Side-chain changes in a minibinder against the coiled-coil protein SCD2

The target was coiled-coil domain-containing protein SCD2 from Pentapetalae, in a sequence that may represent one domain: MDGFGNVFQACSTCIAELSLEEAEDVSFKESWLTYFWRRAKVHGVEEDIAEDRLHFWISRSATSPTSHDAVDVERGLTELRKLGIEQQIWEASRREIDQSSSLPVQYSGEEEDTTL

The starting design was a 93-residue minibinder: PSKKERAIEQGEKLLKEYKKVKKNEFNPYLFMKAVNFFMVVKDAARAAKLSRMKSLKNLRKEMSKFAFSDDIEKAMKKAIKAAKQVIKDLKKA

Structure prediction before any mutation:
Amino acid sequence: MDGFGNVFQACSTCIAELSLEEAEDVSFKESWLTYFWRRAKVHGVEEDIAEDRLHFWISRSATSPTSHDAVDVERGLTELRKLGIEQQIWEASRREIDQSSSLPVQYSGEEEDTTL
Amino acid sequence: PSKKERAIEQGEKLLKEYKKVKKNEFNPYLFMKAVNFFMVVKDAARAAKLSRMKSLKNLRKEMSKFAFSDDIEKAMKKAIKAAKQVIKDLKKA
Repeated sequence: MDGFGNVFQACSTCIAELSLEEAEDVSFKESWLTYFWRRAKVHGVEEDIAEDRLHFWISRSATSPTSHDAVDVERGLTELRKLGIEQQIWEASRREIDQSSSLPVQYSGEEEDTTL
Repeated sequence: PSKKERAIEQGEKLLKEYKKVKKNEFNPYLFMKAVNFFMVVKDAARAAKLSRMKSLKNLRKEMSKFAFSDDIEKAMKKAIKAAKQVIKDLKKA
């Protein structure tokens, strides 16, 4: 049983004003959507979509969640799955760790200044 | 099994899979399992009227920090440590 999918579906029943707990859950999911799209952008996975989605989720996480946001995060997590973003990031990150085939300038080490 | 028992079981599976992770490995499947554990345990805690449990608040905090961290190994270690405490507290409740 896929625990991720079950949690996502359980949150999709928020059809009224969000309780404090529901808003916290939405905000938590927004931070992870932001995370995965940022990683996709960093690793060159679906770059056009990733840039658009990253800006979208950063913008949404800056405001208090509504019931529409609860639906949007569910759809966003489904989109990640449909596009295979998790798998593509994993594969890209593993290729970057394979030092025998590439120049290791941009990842892991001293290049932290590229994030700010 | 109850929601609490399911949450504990899922948390223990998460800990077991974490032990298999190689040093500095970026594994998004493990990260999503940790997110799922948090959501499952939050639902279980709500059902048991434990929504204000300190260890659960700490787990949320560490997971949120993890989502923005570039030091993946350190962030995952902290999230797993927080998950261990939540599992321990659930077993006591």

The site was helical, with an aromatic centre formed by target F28, W32, Y35 and F36. Target W90 lay toward one end, and the acidic E21, E24 and D25 toward the other. The binder covered this surface mainly with its second and third helices. All structures were computed, and every effect on binding reflects a calculated score for the interface rather than a measurement. Each step was made from, and compared with, the baseline, meaning the best design up to that point.

The first step, P28→V in binder helix 2, ranked worse. The proline had rested against target W90, and with valine the model could not place the binder reliably. Proline's compact, rigid ring may have suited this end of the helix better than a branched side chain.

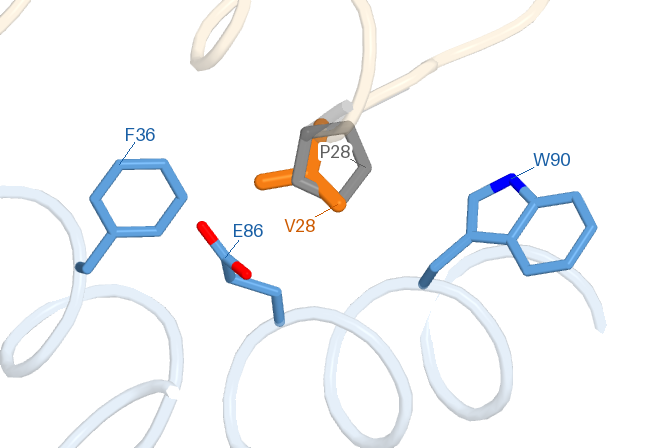
P28→V overlaid on the baseline pose, with the old side chain gray, the new one orange, and target F36, E86 and W90 blue. The close-ups each come from a single predicted structure, whose polar contacts are dashed; the discussion ignores those that don't recur across predictions.

Combining S51→H, S64→F and F66→V left predicted binding about the same, and the baseline was retained. Binder loop position 51 lost a marginal contact with target E21. In helix 3, the new phenylalanine reached target S31, while position 66 exchanged target W32 for Y35. Gains and losses may have cancelled.

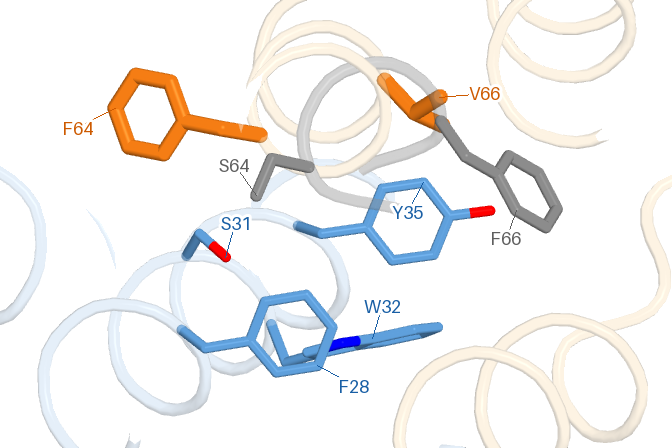
F66→V and S64→F beside target F28, S31, W32 and Y35.

P28→V together with M39→R and S51→R was inferior by the score. No dependable pose emerged. Binder M39 had lain against target F28 and K29, where arginine might meet charge repulsion, but the valine alone had already been enough to unsettle the model.

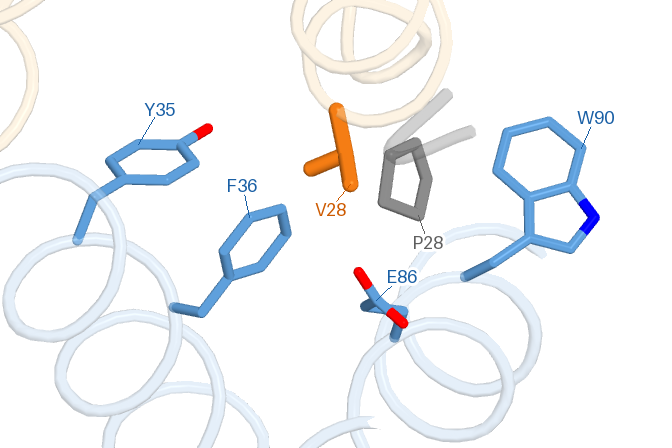
P28→V near target Y35, F36, E86 and W90.

With Y29→F, F66→L and I72→E, predicted binding was far stronger, and all three changes entered the baseline. Binder F29, lacking the tyrosine hydroxyl, kept target W90 and added E86 and Q87, while binder L66 preserved the contact with target W32. In helix 4, isoleucine had only grazed target Y35 and R39; glutamate formed a hydrogen bond to the first and a salt bridge to the second. Binder F26 also gained target R39, and binder P28 gained target E86. This step alone could not apportion the credit.

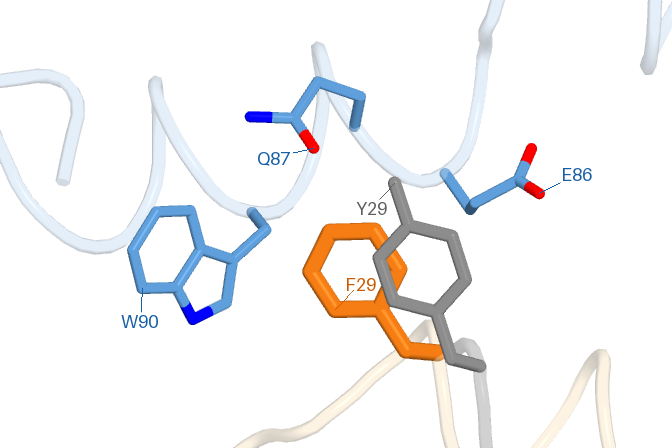
Y29→F with target E86, Q87 and W90.

The set K42→H, L66→W and E72→I ranked far worse than the new baseline, and its placement was uncertain. Binder K42 had formed salt bridges with target E21 and D25, which a shorter, mostly neutral histidine would struggle to keep. Isoleucine could not replace the polar bonds of binder E72, and tryptophan may have crowded target W32.

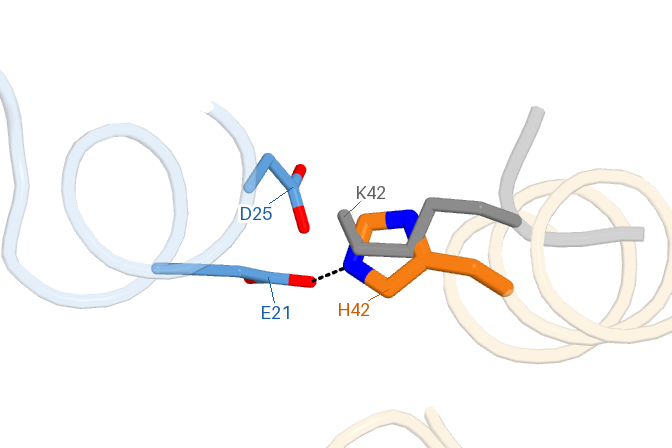
K42→H with target E21 and D25.

P28→G alone made the design much less likely to bind, by the model. Proline had touched target E86 and W90, whereas the variant had no trustworthy pose. Glycine removes the ring and frees the backbone, so both packing and rigidity may have suffered.

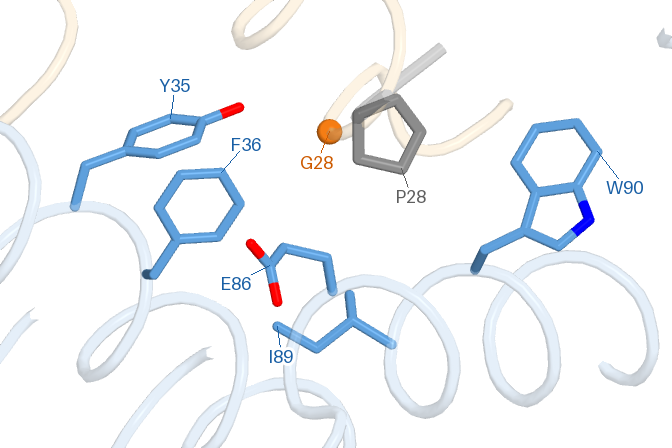
P28→G among target Y35, F36, E86, I89 and W90.

After M32→V, V35→M and F68→T, predicted affinity was far lower. Binder V32 still met target F36 and added E86, and binder M35 spanned target F28 and W32. Position 68 lost target S31, while binder F26 traded target S93 for Y35. The added contacts in helix 2 evidently did not ensure a better fit.

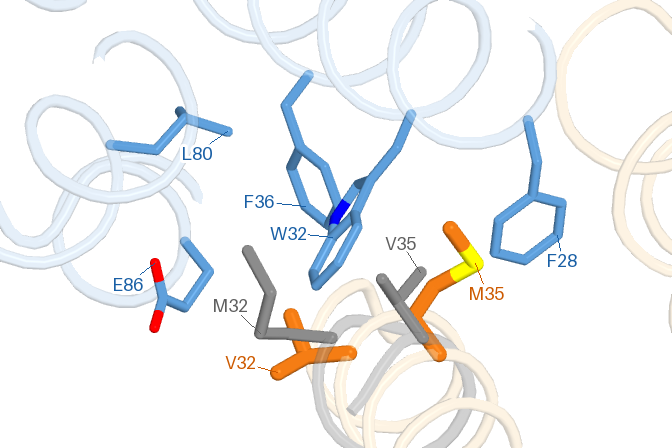
M32→V and V35→M with target F28, W32, F36, L80 and E86.

F68→A made no appreciable difference to the ranking and was not adopted. The phenylalanine, in binder helix 3, had leaned on target S31, and alanine found no lasting partner. That contact therefore seemed dispensable, which pointed toward the helix 2 changes as the likelier cost in the preceding step.

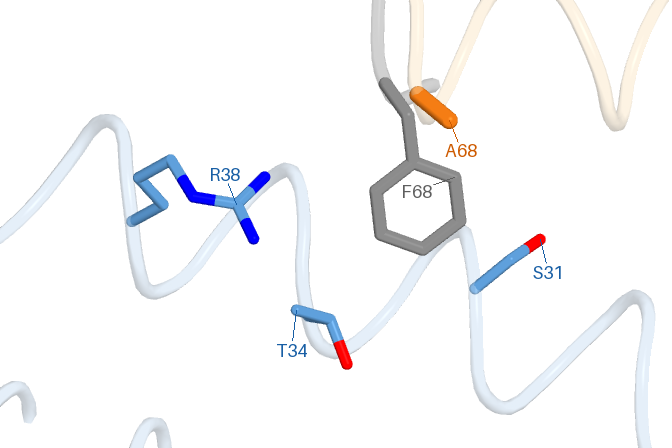
F68→A near target S31, T34 and R38.

A variant carrying A67→S, F68→A and E72→V was markedly inferior by the score. Binder S67 made a hydrogen bond to target S31, although the backbone bond to target R38 was no longer seen. Valine at 72 gave up both target Y35 and R39. Since F68→A had been neutral alone, suspicion fell on the other two changes.

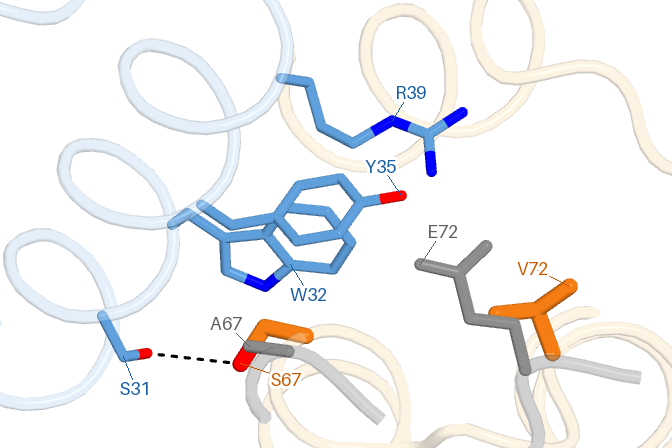
A67→S and E72→V with target S31, W32, Y35 and R39.

The single change M32→I led to much weaker predicted binding. Isoleucine kept target F36 and reached E86, but the binder shifted, and its P28 and F29 both lost target E86. Isoleucine, like the valine tried earlier, branches close to the backbone and may fit poorly where flexible methionine could adapt.

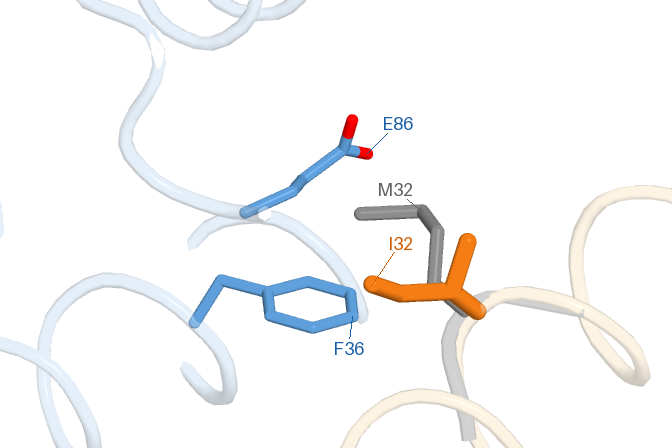
M32→I with target F36 and E86, the previous binder overlaid on the new pose.

L66→A ranked far worse. Alanine still touched target W32, and contacts elsewhere were reshuffled: binder P28 moved from target E86 to I89, and binder E25 gained a salt bridge to target R94. These contacts did not readily explain so large a loss, though a methyl group would cover less of the tryptophan than leucine did.

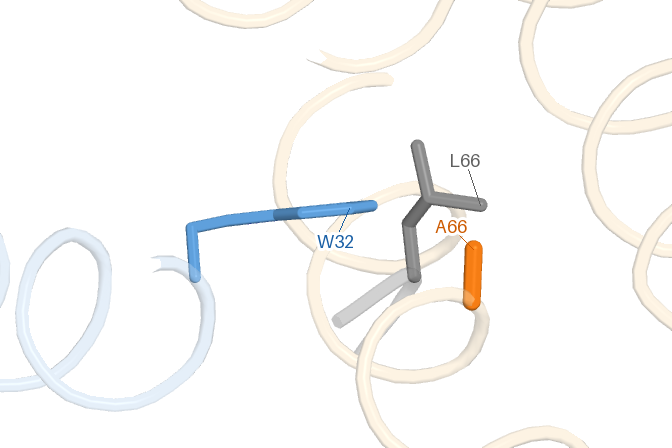
L66→A beside target W32.

When K42→H, M63→L and E72→W were combined, predicted affinity was much lower. The model settled on no convincing arrangement. The changes removed charged binder side chains that had paired with target E21, D25 and R39, and reshaped one that had lain across target F28 and W32. Their separate costs could not be resolved.

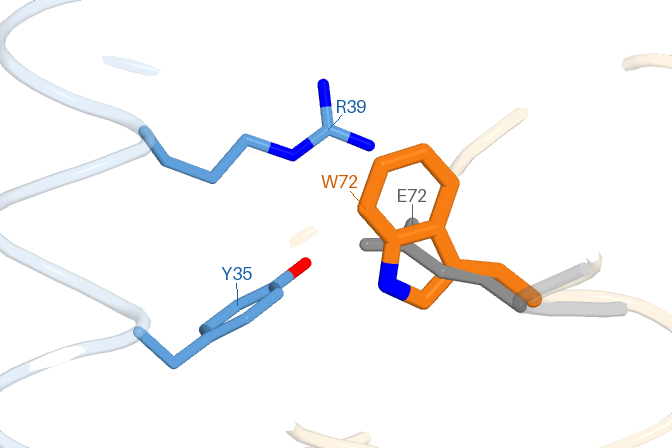
E72→W overlaid on the baseline pose, with target Y35 and R39.

K42→R scored about level with the baseline, which stayed in place. Arginine remained against target E21 and D25, though it formed a salt bridge only with D25. This tolerance suggested that a long, positive side chain of either kind suited the acidic patch.

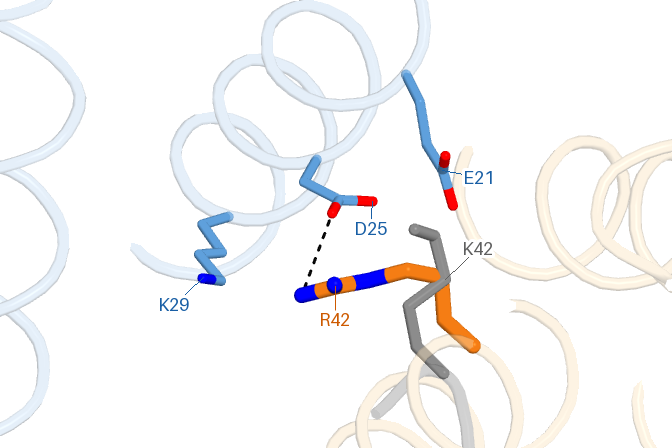
K42→R with target E21, D25 and K29.

F26→Y, F38→P and L66→T gave a design far less likely to bind, by the model. Its position on the target was unresolved. Binder F38 had contacted target F28, and a proline there would remove that aromatic packing and probably distort helix 2. The other changes added hydroxyl groups to side chains that had been nonpolar.

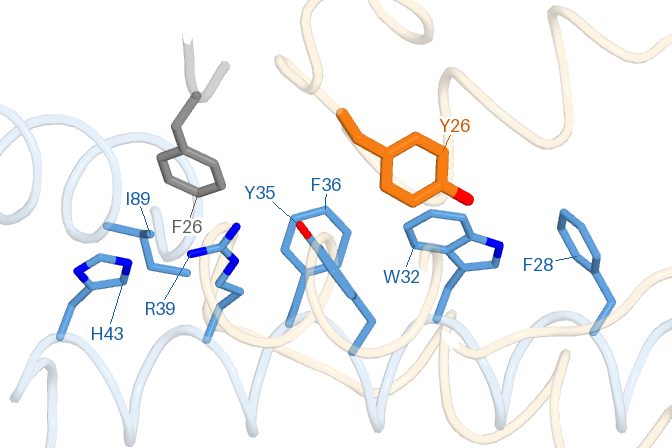
F26→Y overlaid on the baseline pose, with target residues including Y35, R39, H43 and I89.

The step comprising F26→Y, P28→I and E72→I was greatly inferior by the score. In a shifted pose, binder Y26 hydrogen-bonded to target Y35, and position 28 left target E86 and W90 for Y35, F36 and I89. Binder I72 only brushed target R39. The new hydrogen bond apparently could not offset what was lost.

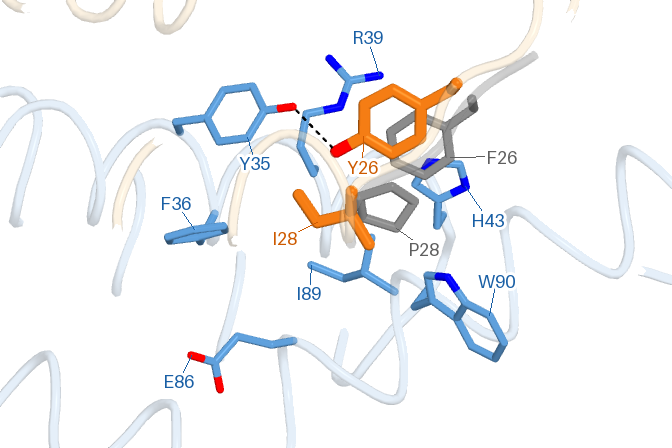
F26→Y and P28→I with target Y35, F36, R39, H43, E86, I89 and W90, the previous binder overlaid on the new pose.

With E72→Q alone, predicted binding was far weaker. Glutamine kept both the packing and the hydrogen bond with target Y35, but lost the salt bridge to target R39. Because the two side chains are nearly the same shape, this comparison strongly implied that the negative charge mattered.

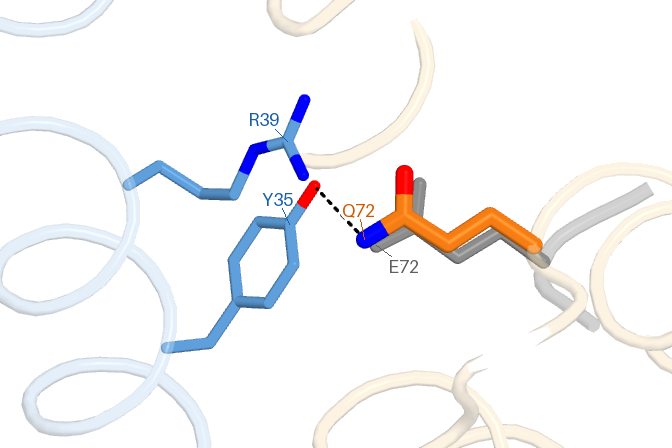
E72→Q with target Y35 and R39.

S64→M ranked better and was carried into the baseline. The serine in helix 3 had scarcely reached target F28, whereas methionine lay against both F28 and S31. Binder P28 also gained target I89, and binder F31 gained target F36. The longer, flexible side chain plausibly filled unused space beside the aromatic centre.

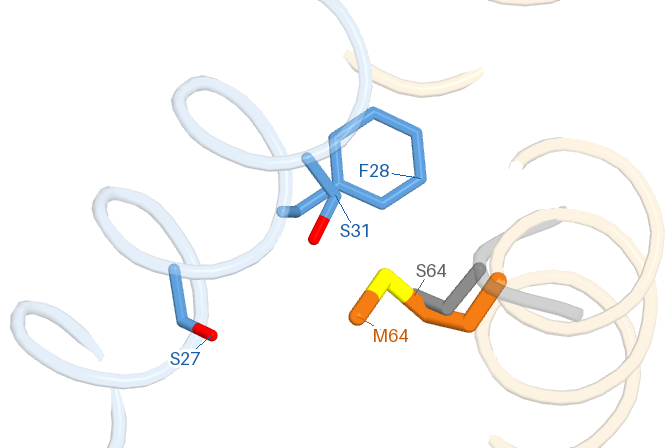
S64→M with target S27, F28 and S31.

Introducing F26→Y, M64→F and A67→I left predicted affinity far lower. Binder F64 kept the partners of the methionine, Y26 bonded to target Y35 but lost target S93, and position 67 moved from target W32 to S31 and Y35. Further away, binder R60 lost its hold on target E24, while binder K42 gained a salt bridge there. Added bulk may have disturbed the seating of helix 3.

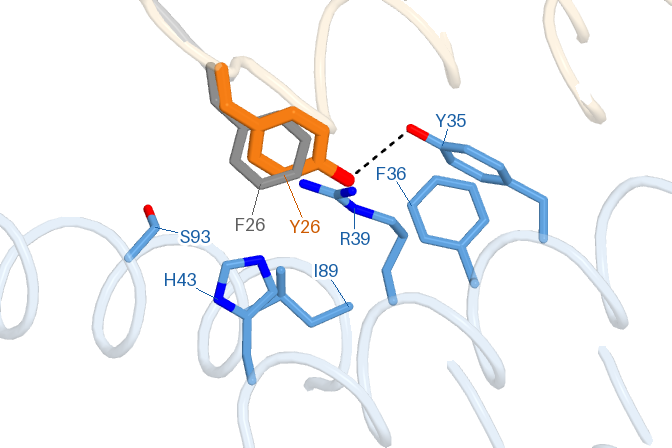
F26→Y among target Y35, F36, R39, H43, I89 and S93.

F31→I, M39→D and F68→A together ranked worse. Binder I31 retained target W32, Y35 and F36, and position 68 again lost target S31. Binder M39 had touched target K29 and L77, but aspartate placed a negative charge near target D25. Repulsion there could explain why salt bridges from binder K42 to target E21 and from binder R46 to target D25 disappeared.

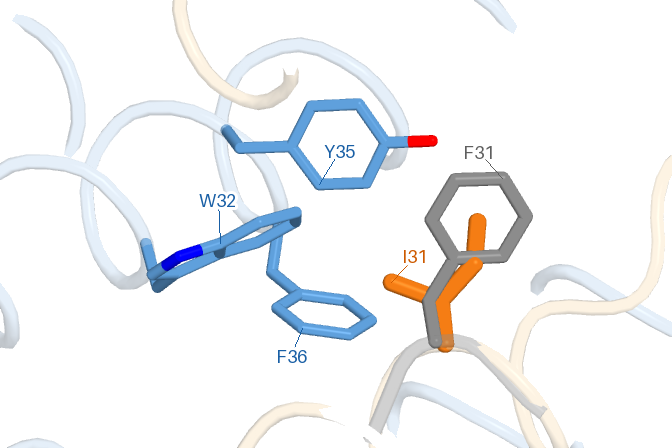
F31→I with target W32, Y35 and F36.

The best design overall carried Y29→F, S64→M, F66→L and I72→E. It ranked far better than the start and had a confidently predicted interface. Its sequence was: PSKKERAIEQGEKLLKEYKKVKKNEFNPFLFMKAVNFFMVVKDAARAAKLSRMKSLKNLRKEMMKLAFSDDEEKAMKKAIKAAKQVIKDLKKA

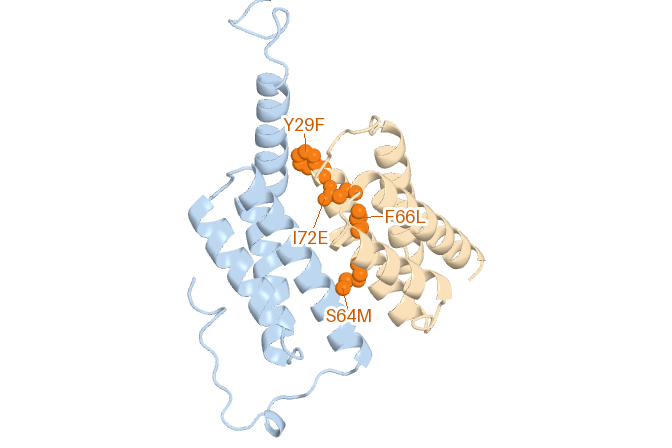
The final complex, with the target pale blue, the binder pale orange, and side chains differing from the start as orange spheres.

Taken together, the predictions favored a binder that covered the target's aromatic centre with nonpolar side chains. Binder F31, M32, V35 and F38 supplied these from helix 2, and M63, M64, L66 and A67 from helix 3. Single changes supported methionine over isoleucine at 32, methionine over serine at 64, and leucine over alanine at 66. Beside target W90, proline was preferred at binder position 28. Binder F26 and F29 extended that end of the interface, although neither was tested alone, while the ring at 68 appeared optional.

The predictions also favored complementary charges around this centre: glutamate at binder position 72 facing target R39 and Y35, and lysine or arginine at 42, alongside binder R46 and R60, facing the target's acidic patch. They argued against neutralizing position 72, replacing P28, branching near the backbone at 32, or trimming 66 to alanine. On the less certain evidence of combined changes, they also disfavored an acid at 39, histidine at 42, proline at 38, and extra bulk at 64 and 67 together.